Student: The target is the flavin prenyltransferase UbiX from Desulfurobacteriaceae: MKRVIVGITGASGSIYGKRIVEVLVANSYLVDIIFSEIGKKVFEYEIGMTVEEFVDSFPREQVTLFSHNDLFALPSSGSYQAIGMIIAPCSAGTLGHIASGTTRNLIHRAADVTLKEKRSLILVLRETPLNRIHIENMLKVNDAGATILPASPGFYGKPQKVDDLVNFVVERALRALTGKEFNLIKNWGE

The starting minibinder is: MSKKSEYIAEVERLMRRWEEEWEEEIRQAFEENPGGPDDEEKMEAALQIVRTEFELRLEFFRKANS

Predicted starting complex, target first:
Amino acid sequence: MKRVIVGITGASGSIYGKRIVEVLVANSYLVDIIFSEIGKKVFEYEIGMTVEEFVDSFPREQVTLFSHNDLFALPSSGSYQAIGMIIAPCSAGTLGHIASGTTRNLIHRAADVTLKEKRSLILVLRETPLNRIHIENMLKVNDAGATILPASPGFYGKPQKVDDLVNFVVERALRALTGKEFNLIKNWGE
Amino acid sequence: MSKKSEYIAEVERLMRRWEEEWEEEIRQAFEENPGGPDDEEKMEAALQIVRTEFELRLEFFRKANS
Repeated sequence: MKRVIVGITGASGSIYGKRIVEVLVANSYLVDIIFSEIGKKVFEYEIGMTVEEFVDSFPREQVTLFSHNDLFALPSSGSYQAIGMIIAPCSAGTLGHIASGTTRNLIHRAADVTLKEKRSLILVLRETPLNRIHIENMLKVNDAGATILPASPGFYGKPQKVDDLVNFVVERALRALTGKEFNLIKNWGE
Repeated sequence: MSKKSEYIAEVERLMRRWEEEWEEEIRQAFEENPGGPDDEEKMEAALQIVRTEFELRLEFFRKANS
């Protein structure tokens, strides 16, 4: 099975990270999950479940939870095999650390390793309002080989349409990472 | 029009509104805080990142519902 690293940070939009993990597991990927300190709190607030409840809902052999404080964990090593990394949602602070090459936690370290090893790094960026620093950091990581995926600044319309909008972002992230189709964008009437 | 056509139009409208909001914020950031002679080039590069991604999303959606 191929391995994907998923970082979940403190921007609004924890549903993007949740859906990405769910779809990857359903498609026979191994998933390493790293929550930032704030990302754990935002996830638990927005989703209404603890990160432990979320992780425990998957087969133990498919999902591994790493502490953001463990800079010696396997995702910190270039010899640890992964096809790439998705950070969803990616906060402006996480973007800044990646753009500057600074590492304060395992998410930053794993992203640095992903770029060094020329693996796919996908950043589902959620920040509003944007300032000049955020935009210039976007350009810098894009030039370094990361893919920036704009997330919705908010959810508009009915809940059923919100699920469709989430699936657009999730499908694009997974296609950018794997080159494969996941068919999350449903035909009307299916 | 059919209910399928209404659904497609609604999703495309929401996607374009989403794209426009990102582009508006990018333009506002450069208008409010001018930085120098390369501002137009930087702004256009950022706008292009956003436009490219939303065009890809719309292409996938249209193919799924064609």

Tutor: All the structures and outcomes we discuss are computed by a structural model, and none is verified by measurement.

Student: The first round is K4R/E10M/A46S. Binder K4 rests on target W188, E10 has no steady partner, and A46 grazes target I135 and L139. True or false: the variant is predicted to bind less tightly than the start.

Tutor: False; predicted binding is roughly equal. R4 forms a salt bridge with target E190, M10 meets target K161, and S46 stays marginal. Binder K3 and R4 no longer touch W188, so gains may offset losses. The start remains the running best.

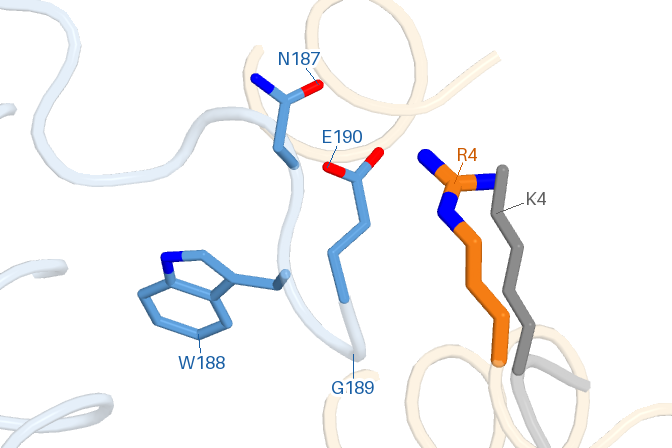
K4R near target W188 and E190, with the old side chain gray, the new one orange and target residues blue. Each close-up shows one of several predicted models, with close polar atoms joined by dashes; the text follows the consensus of the predictions, so the two can differ.

Student: Next is E25D/I49E. Binder E25 hydrogen-bonds to target T128 and the L130 backbone, while I49 lies against target N142 and I148. What verdict would you give for predicted binding?

Tutor: Very unfavourable; it drops sharply, and we discard the pair. The model cannot place this variant reliably, so its contacts are unknown. Aspartate may be too short for those hydrogen bonds, or glutamate may bury a charge beside I148.

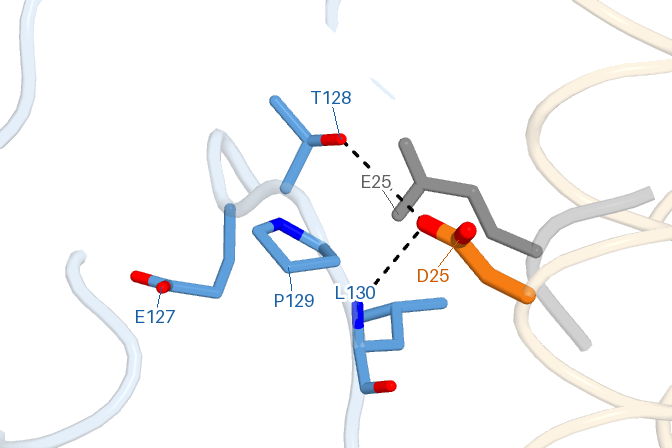
E25D beside target T128, P129 and L130.

Student: In R17E/N33F/F61M, binder R17 skims target Y156, the N33 backbone hydrogen-bonds to target R132, and F61 touches target F168. Pick the right word for predicted binding: stronger or weaker?

Tutor: Neither; about equal, so the start stays. E17 finds no steady partner, F33 keeps the backbone bond, and M61 still meets F168. A backbone bond needs no particular side chain, and methionine probably supplies enough hydrophobic surface.

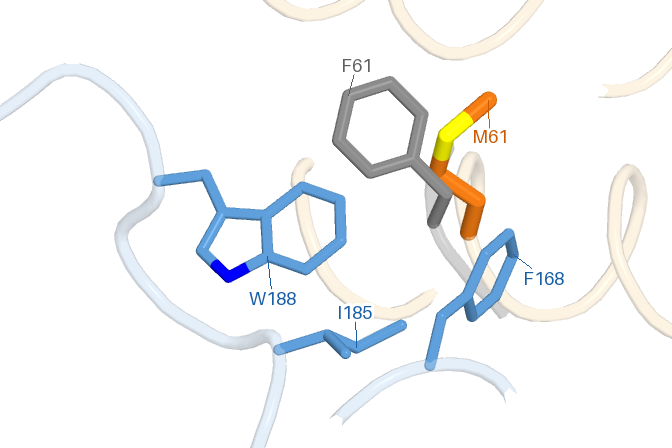
F61M near target F168, I185 and W188.

Student: Now K3I/W18F/N33W. Binder K3 touches target W188, and N33 has its backbone bond. W18 hydrogen-bonds to the target A151 backbone and contacts S152, P153, L165 and V169. Does the variant gain or lose predicted affinity?

Tutor: Neither; it is conserved, and nothing is carried forward. I3 and W33 keep the old contacts. F18, lacking the indole NH, loses the hydrogen bond, along with V169, but retains S152, P153 and L165. A smaller aromatic ring seems sufficient in this setting.

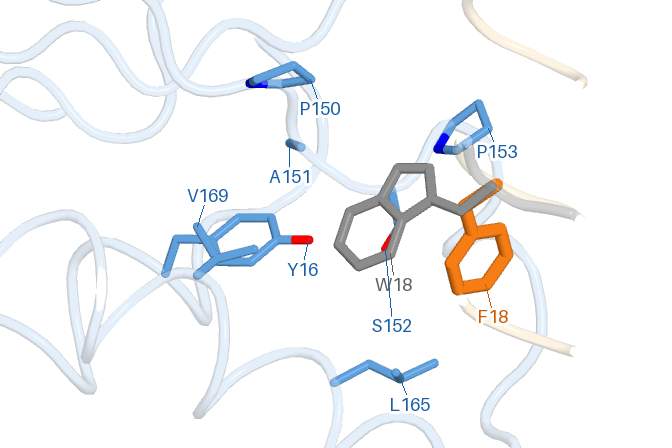
W18F among target A151, S152, P153 and L165.

Student: Say we engineered in Y7T/E10G/D39E. Binder Y7 hydrogen-bonds to target D164 and touches W188, E10 is unpartnered, and D39 pairs with target R132. Predicted gain, loss, or no real change?

Tutor: No real change, so we keep the start. T7 and E39 only brush the target, and G10 makes no steady contact. Binder V11 and F61 now reach W188, which may compensate. Neither lost polar bond looks essential here.

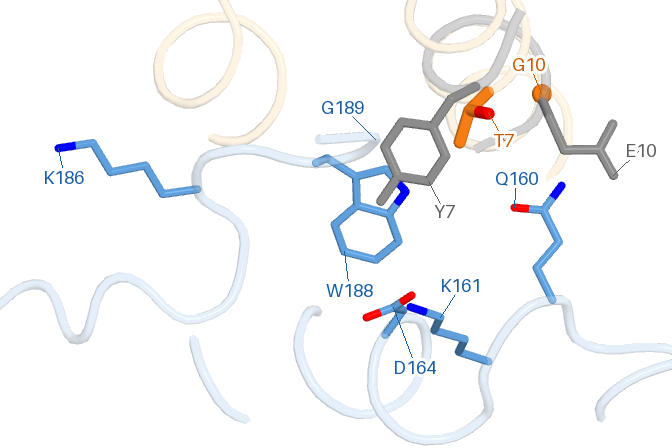
Y7T/E10G near target K161, D164 and W188.

Student: With A45Y/A46P, both binder alanines start in faint contact with target L139, and A46 with I135 too. True or false: the variant is expected to bind less tightly than the running best.

Tutor: True, far less tightly in the model, so it is dropped. Y45 contacts L139 and hydrogen-bonds to target N142, and P46 meets I135, but binder W22 loses target M138 and I49 loses N142. Proline cannot donate a backbone hydrogen bond and probably distorts the second helix, though the bulky tyrosine could contribute.

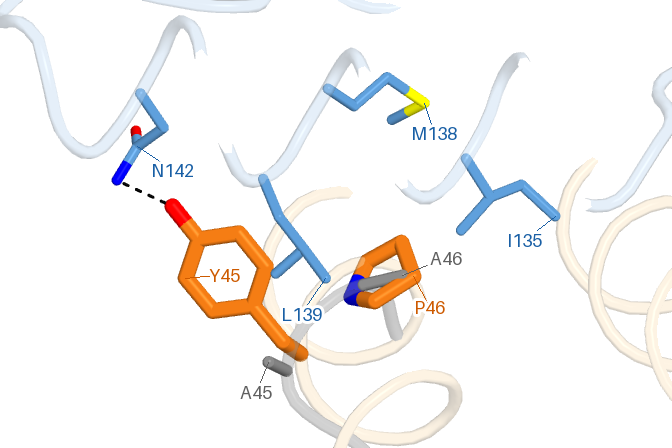
A45Y/A46P facing target I135, L139 and N142.

Student: Then R57F/N65Q. Binder R57 hydrogen-bonds to the target P150 backbone and lies against R172, while N65 bonds to the target W188 backbone. What is the predicted verdict?

Tutor: Favourable; computed binding goes up, and this becomes the running best. F57 nestles among target P150, F168, V169 and R172. A ring plausibly suits that largely nonpolar patch, and removes a positive charge beside R172. The longer Q65 bonds to the backbones of target K186 and W188 and touches N187. Either mutation could be responsible.

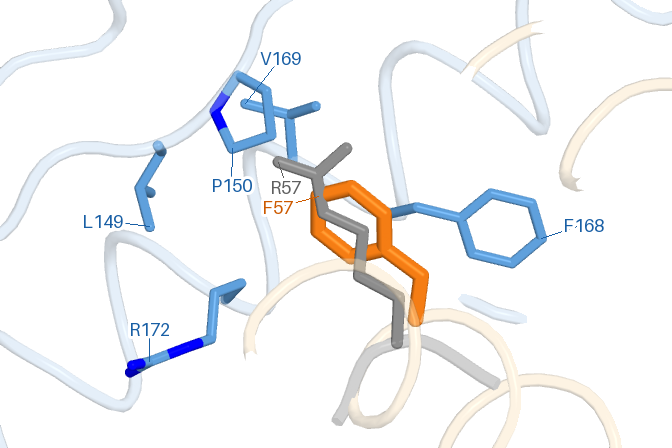
R57F among target P150, F168, V169 and R172.

Student: On that design comes E25Q/G35A/L56Y. Binder E25 bonds to target T128 and L130, G35 grazes target R132, and L56 leans on target R172. Is predicted binding stronger or weaker?

Tutor: Stronger, and all three join the running best. Q25 keeps the L130 backbone bond but loses T128 and P129, A35 stays peripheral, and Y56 still lies against R172. The contacts don't explain the gain. Glutamine keeps glutamate's reach without its charge, and tyrosine may suit arginine's flat cationic group, but neither effect is isolated.

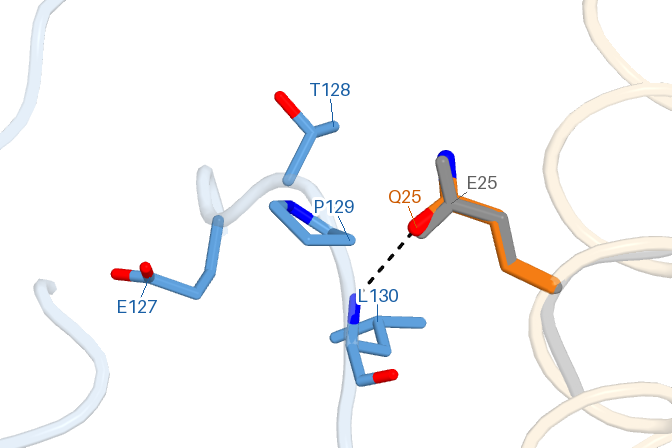
E25Q alongside target T128, P129 and L130.

Student: Consider Y7F/I26Q/F60M. Binder Y7 bonds to target D164, I26 touches target I135, and F60 covers target E171, R172 and R175. Does it gain or lose predicted affinity against the running best?

Tutor: It loses a great deal and is set aside. No trustworthy bound arrangement emerges. Since the variant with Y7T did without the D164 bond, I would sooner suspect polar glutamine against hydrophobic I135, or the loss of the ring at 60.

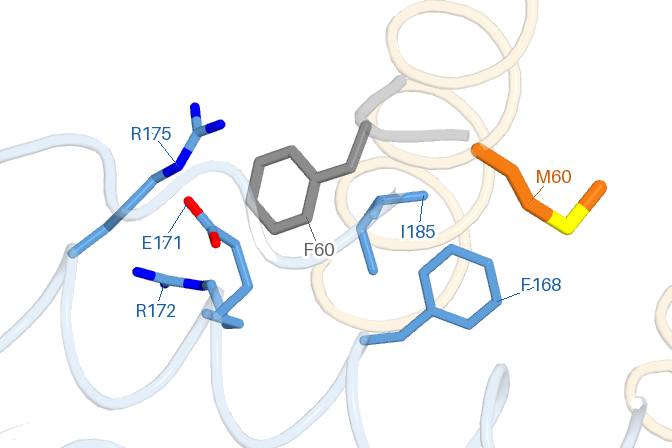
F60M, with the variant overlaid on the earlier design's pose, near target E171, R172 and R175.

Student: Suppose we make K42Q/F57L. Binder K42 pairs with target E136 and touches L139, but sits near the like-charged R132. F57 occupies the patch around target P150. Predicted gain, loss, or no real change?

Tutor: Loss, so the running best stands. Q42 hydrogen-bonds to R132 but gives up the salt bridge. L57 keeps F168 and R172 while losing P150 and V169, suggesting that leucine is too small to span the patch. Both changes may cost something.

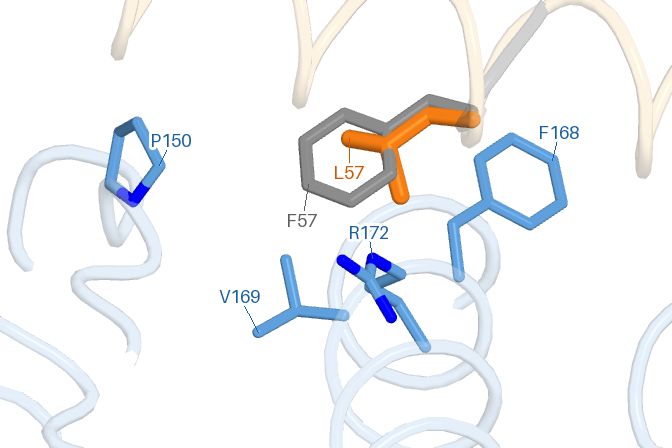
F57L facing target P150, F168, V169 and R172.

Student: For Y7Q/A29L, binder Y7 contacts target D164 and W188, and A29 sits against target N131. True or false: the variant is predicted to bind less tightly.

Tutor: True, and it is not kept. Q7 only skims W188 and G189. L29 adds target L130, yet binder F57 slips off P150. Given that Y7T was tolerated, the larger leucine may be nudging the binder out of place, though Q7 is not cleared.

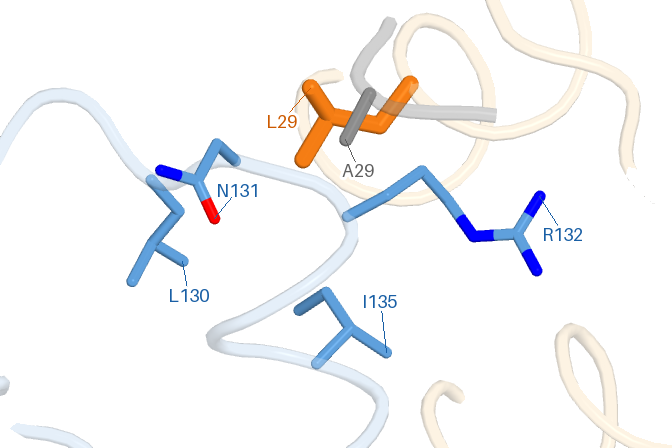
A29L near target L130, N131 and R132.

Student: What predicted verdict would you give W18F/D39E/E53D? Binder W18 bonds to target A151, D39 pairs with target R132, and E53 pairs with target R172 while touching L149 and P150.

Tutor: Very unfavourable; computed binding falls steeply, and the running best holds. Both salt bridges survive, but D53 loses L149, F18 touches only A151 and S152, and binder F57 loses P150. W18F and D39E each appeared in neutral rounds, which points toward the shortened side chain at 53. Those rounds used the starting design, though, so the combination could be responsible.

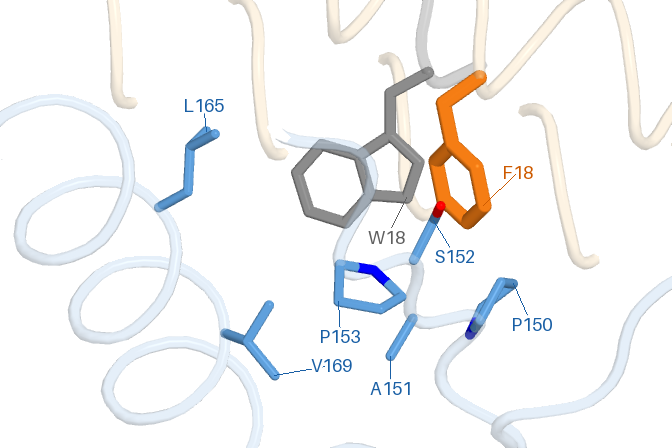
W18F near target A151, S152, P153 and L165.

Student: In F57L/F61L, both binder rings touch target F168, and F57 also reaches P150, V169 and R172. Stronger or weaker in the prediction?

Tutor: Weaker, so both phenylalanines stay. L61 holds F168 and adds target W188, but L57 again loses P150 and V169. That recurring loss, together with the earlier tolerance of methionine at 61, suggests the ring at 57 matters more.

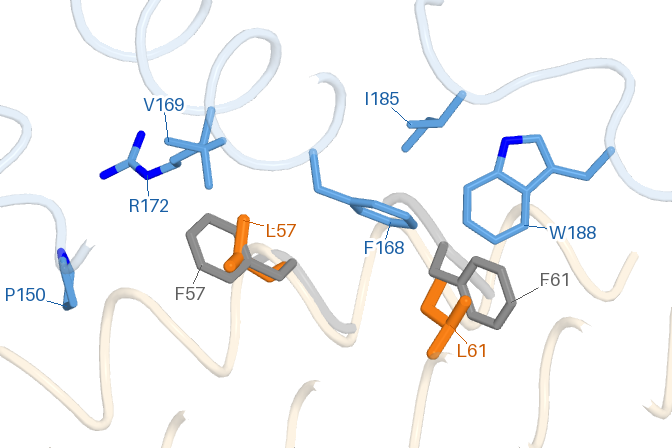
F57L/F61L around target P150, F168, V169 and W188.

Student: With D39W/K42V, we replace the binder's salt-bridge partners for target R132 and E136. Does the variant gain or lose predicted affinity?

Tutor: It loses heavily and is discarded. W39 merely brushes R132, V42 retains only target L139, and binder F57 leaves P150. Nonpolar side chains probably leave this charged patch unsatisfied. The R132 bridge disappeared without penalty in the first round with D39E, so losing both bridges, or adding tryptophan's bulk, may be the trouble.

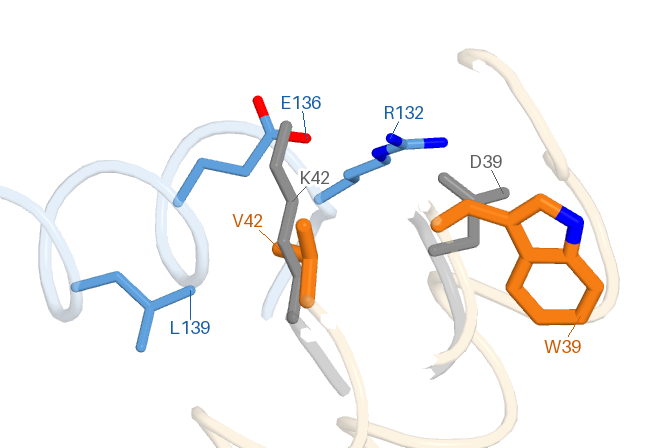
D39W/K42V opposite target R132, E136 and L139.

Student: Say we introduce A46V/F54R. Binder A46 grazes target I135 and L139, and F54 rests on target P150. Predicted gain, loss, or no real change?

Tutor: Loss, leaving the running best unchanged. V46 makes fuller contact with I135 and L139, but R54 has no steady partner, and binder V11 and M15 lose target F168. Arginine is probably a poor substitute for a ring against proline, though valine might also shift the fit.

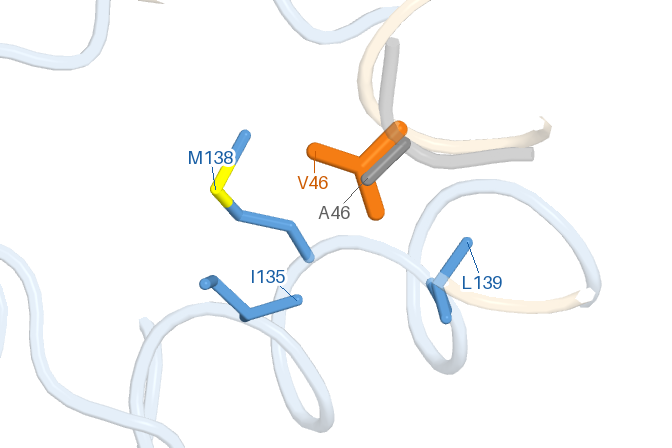
A46V next to target I135, M138 and L139.

Student: Which design is best overall, and what does this target want?

Tutor: The best carries E25Q/G35A/L56Y/R57F/N65Q and is predicted to bind far better than the start: MSKKSEYIAEVERLMRRWEEEWEEQIRQAFEENPAGPDDEEKMEAALQIVRTEFEYFLEFFRKAQS

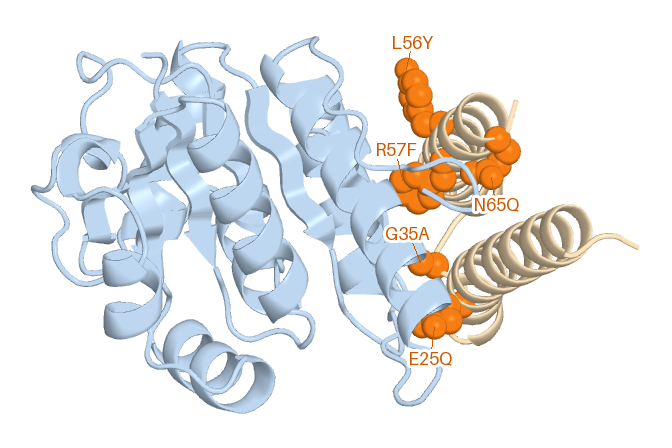
The whole final complex, with the target pale blue, the binder pale orange and side chains that differ from the start as orange spheres.

Tutor: The predictions favor an aromatic core around target P150 and A151, supplied by binder W18, W22, F54 and F57. W22 was never varied, but its backbone bond to A151 and hydrophobic contacts look central. Binder V11, M15 and F61 cover target F168, while I26, F30 and I49 meet target I135 or I148, so these positions appear to need nonpolar side chains.

Around that core, the model favors binder E53, Y56 and F60 against target R172, and D39 and K42 opposite target R132 and E136. Glutamines at 25 and 65 offer the reach to hydrogen-bond with the target backbone. Binder position 33, which bonds through its own backbone, appears permissive.

The predictions argue against proline within the second helix, leucine at 57, aspartate at 25 or 53, polar or charged replacements at 26, 49 or 54, and removing both charges at 39 and 42. Because mutations always came in groups, each of these preferences is an inference.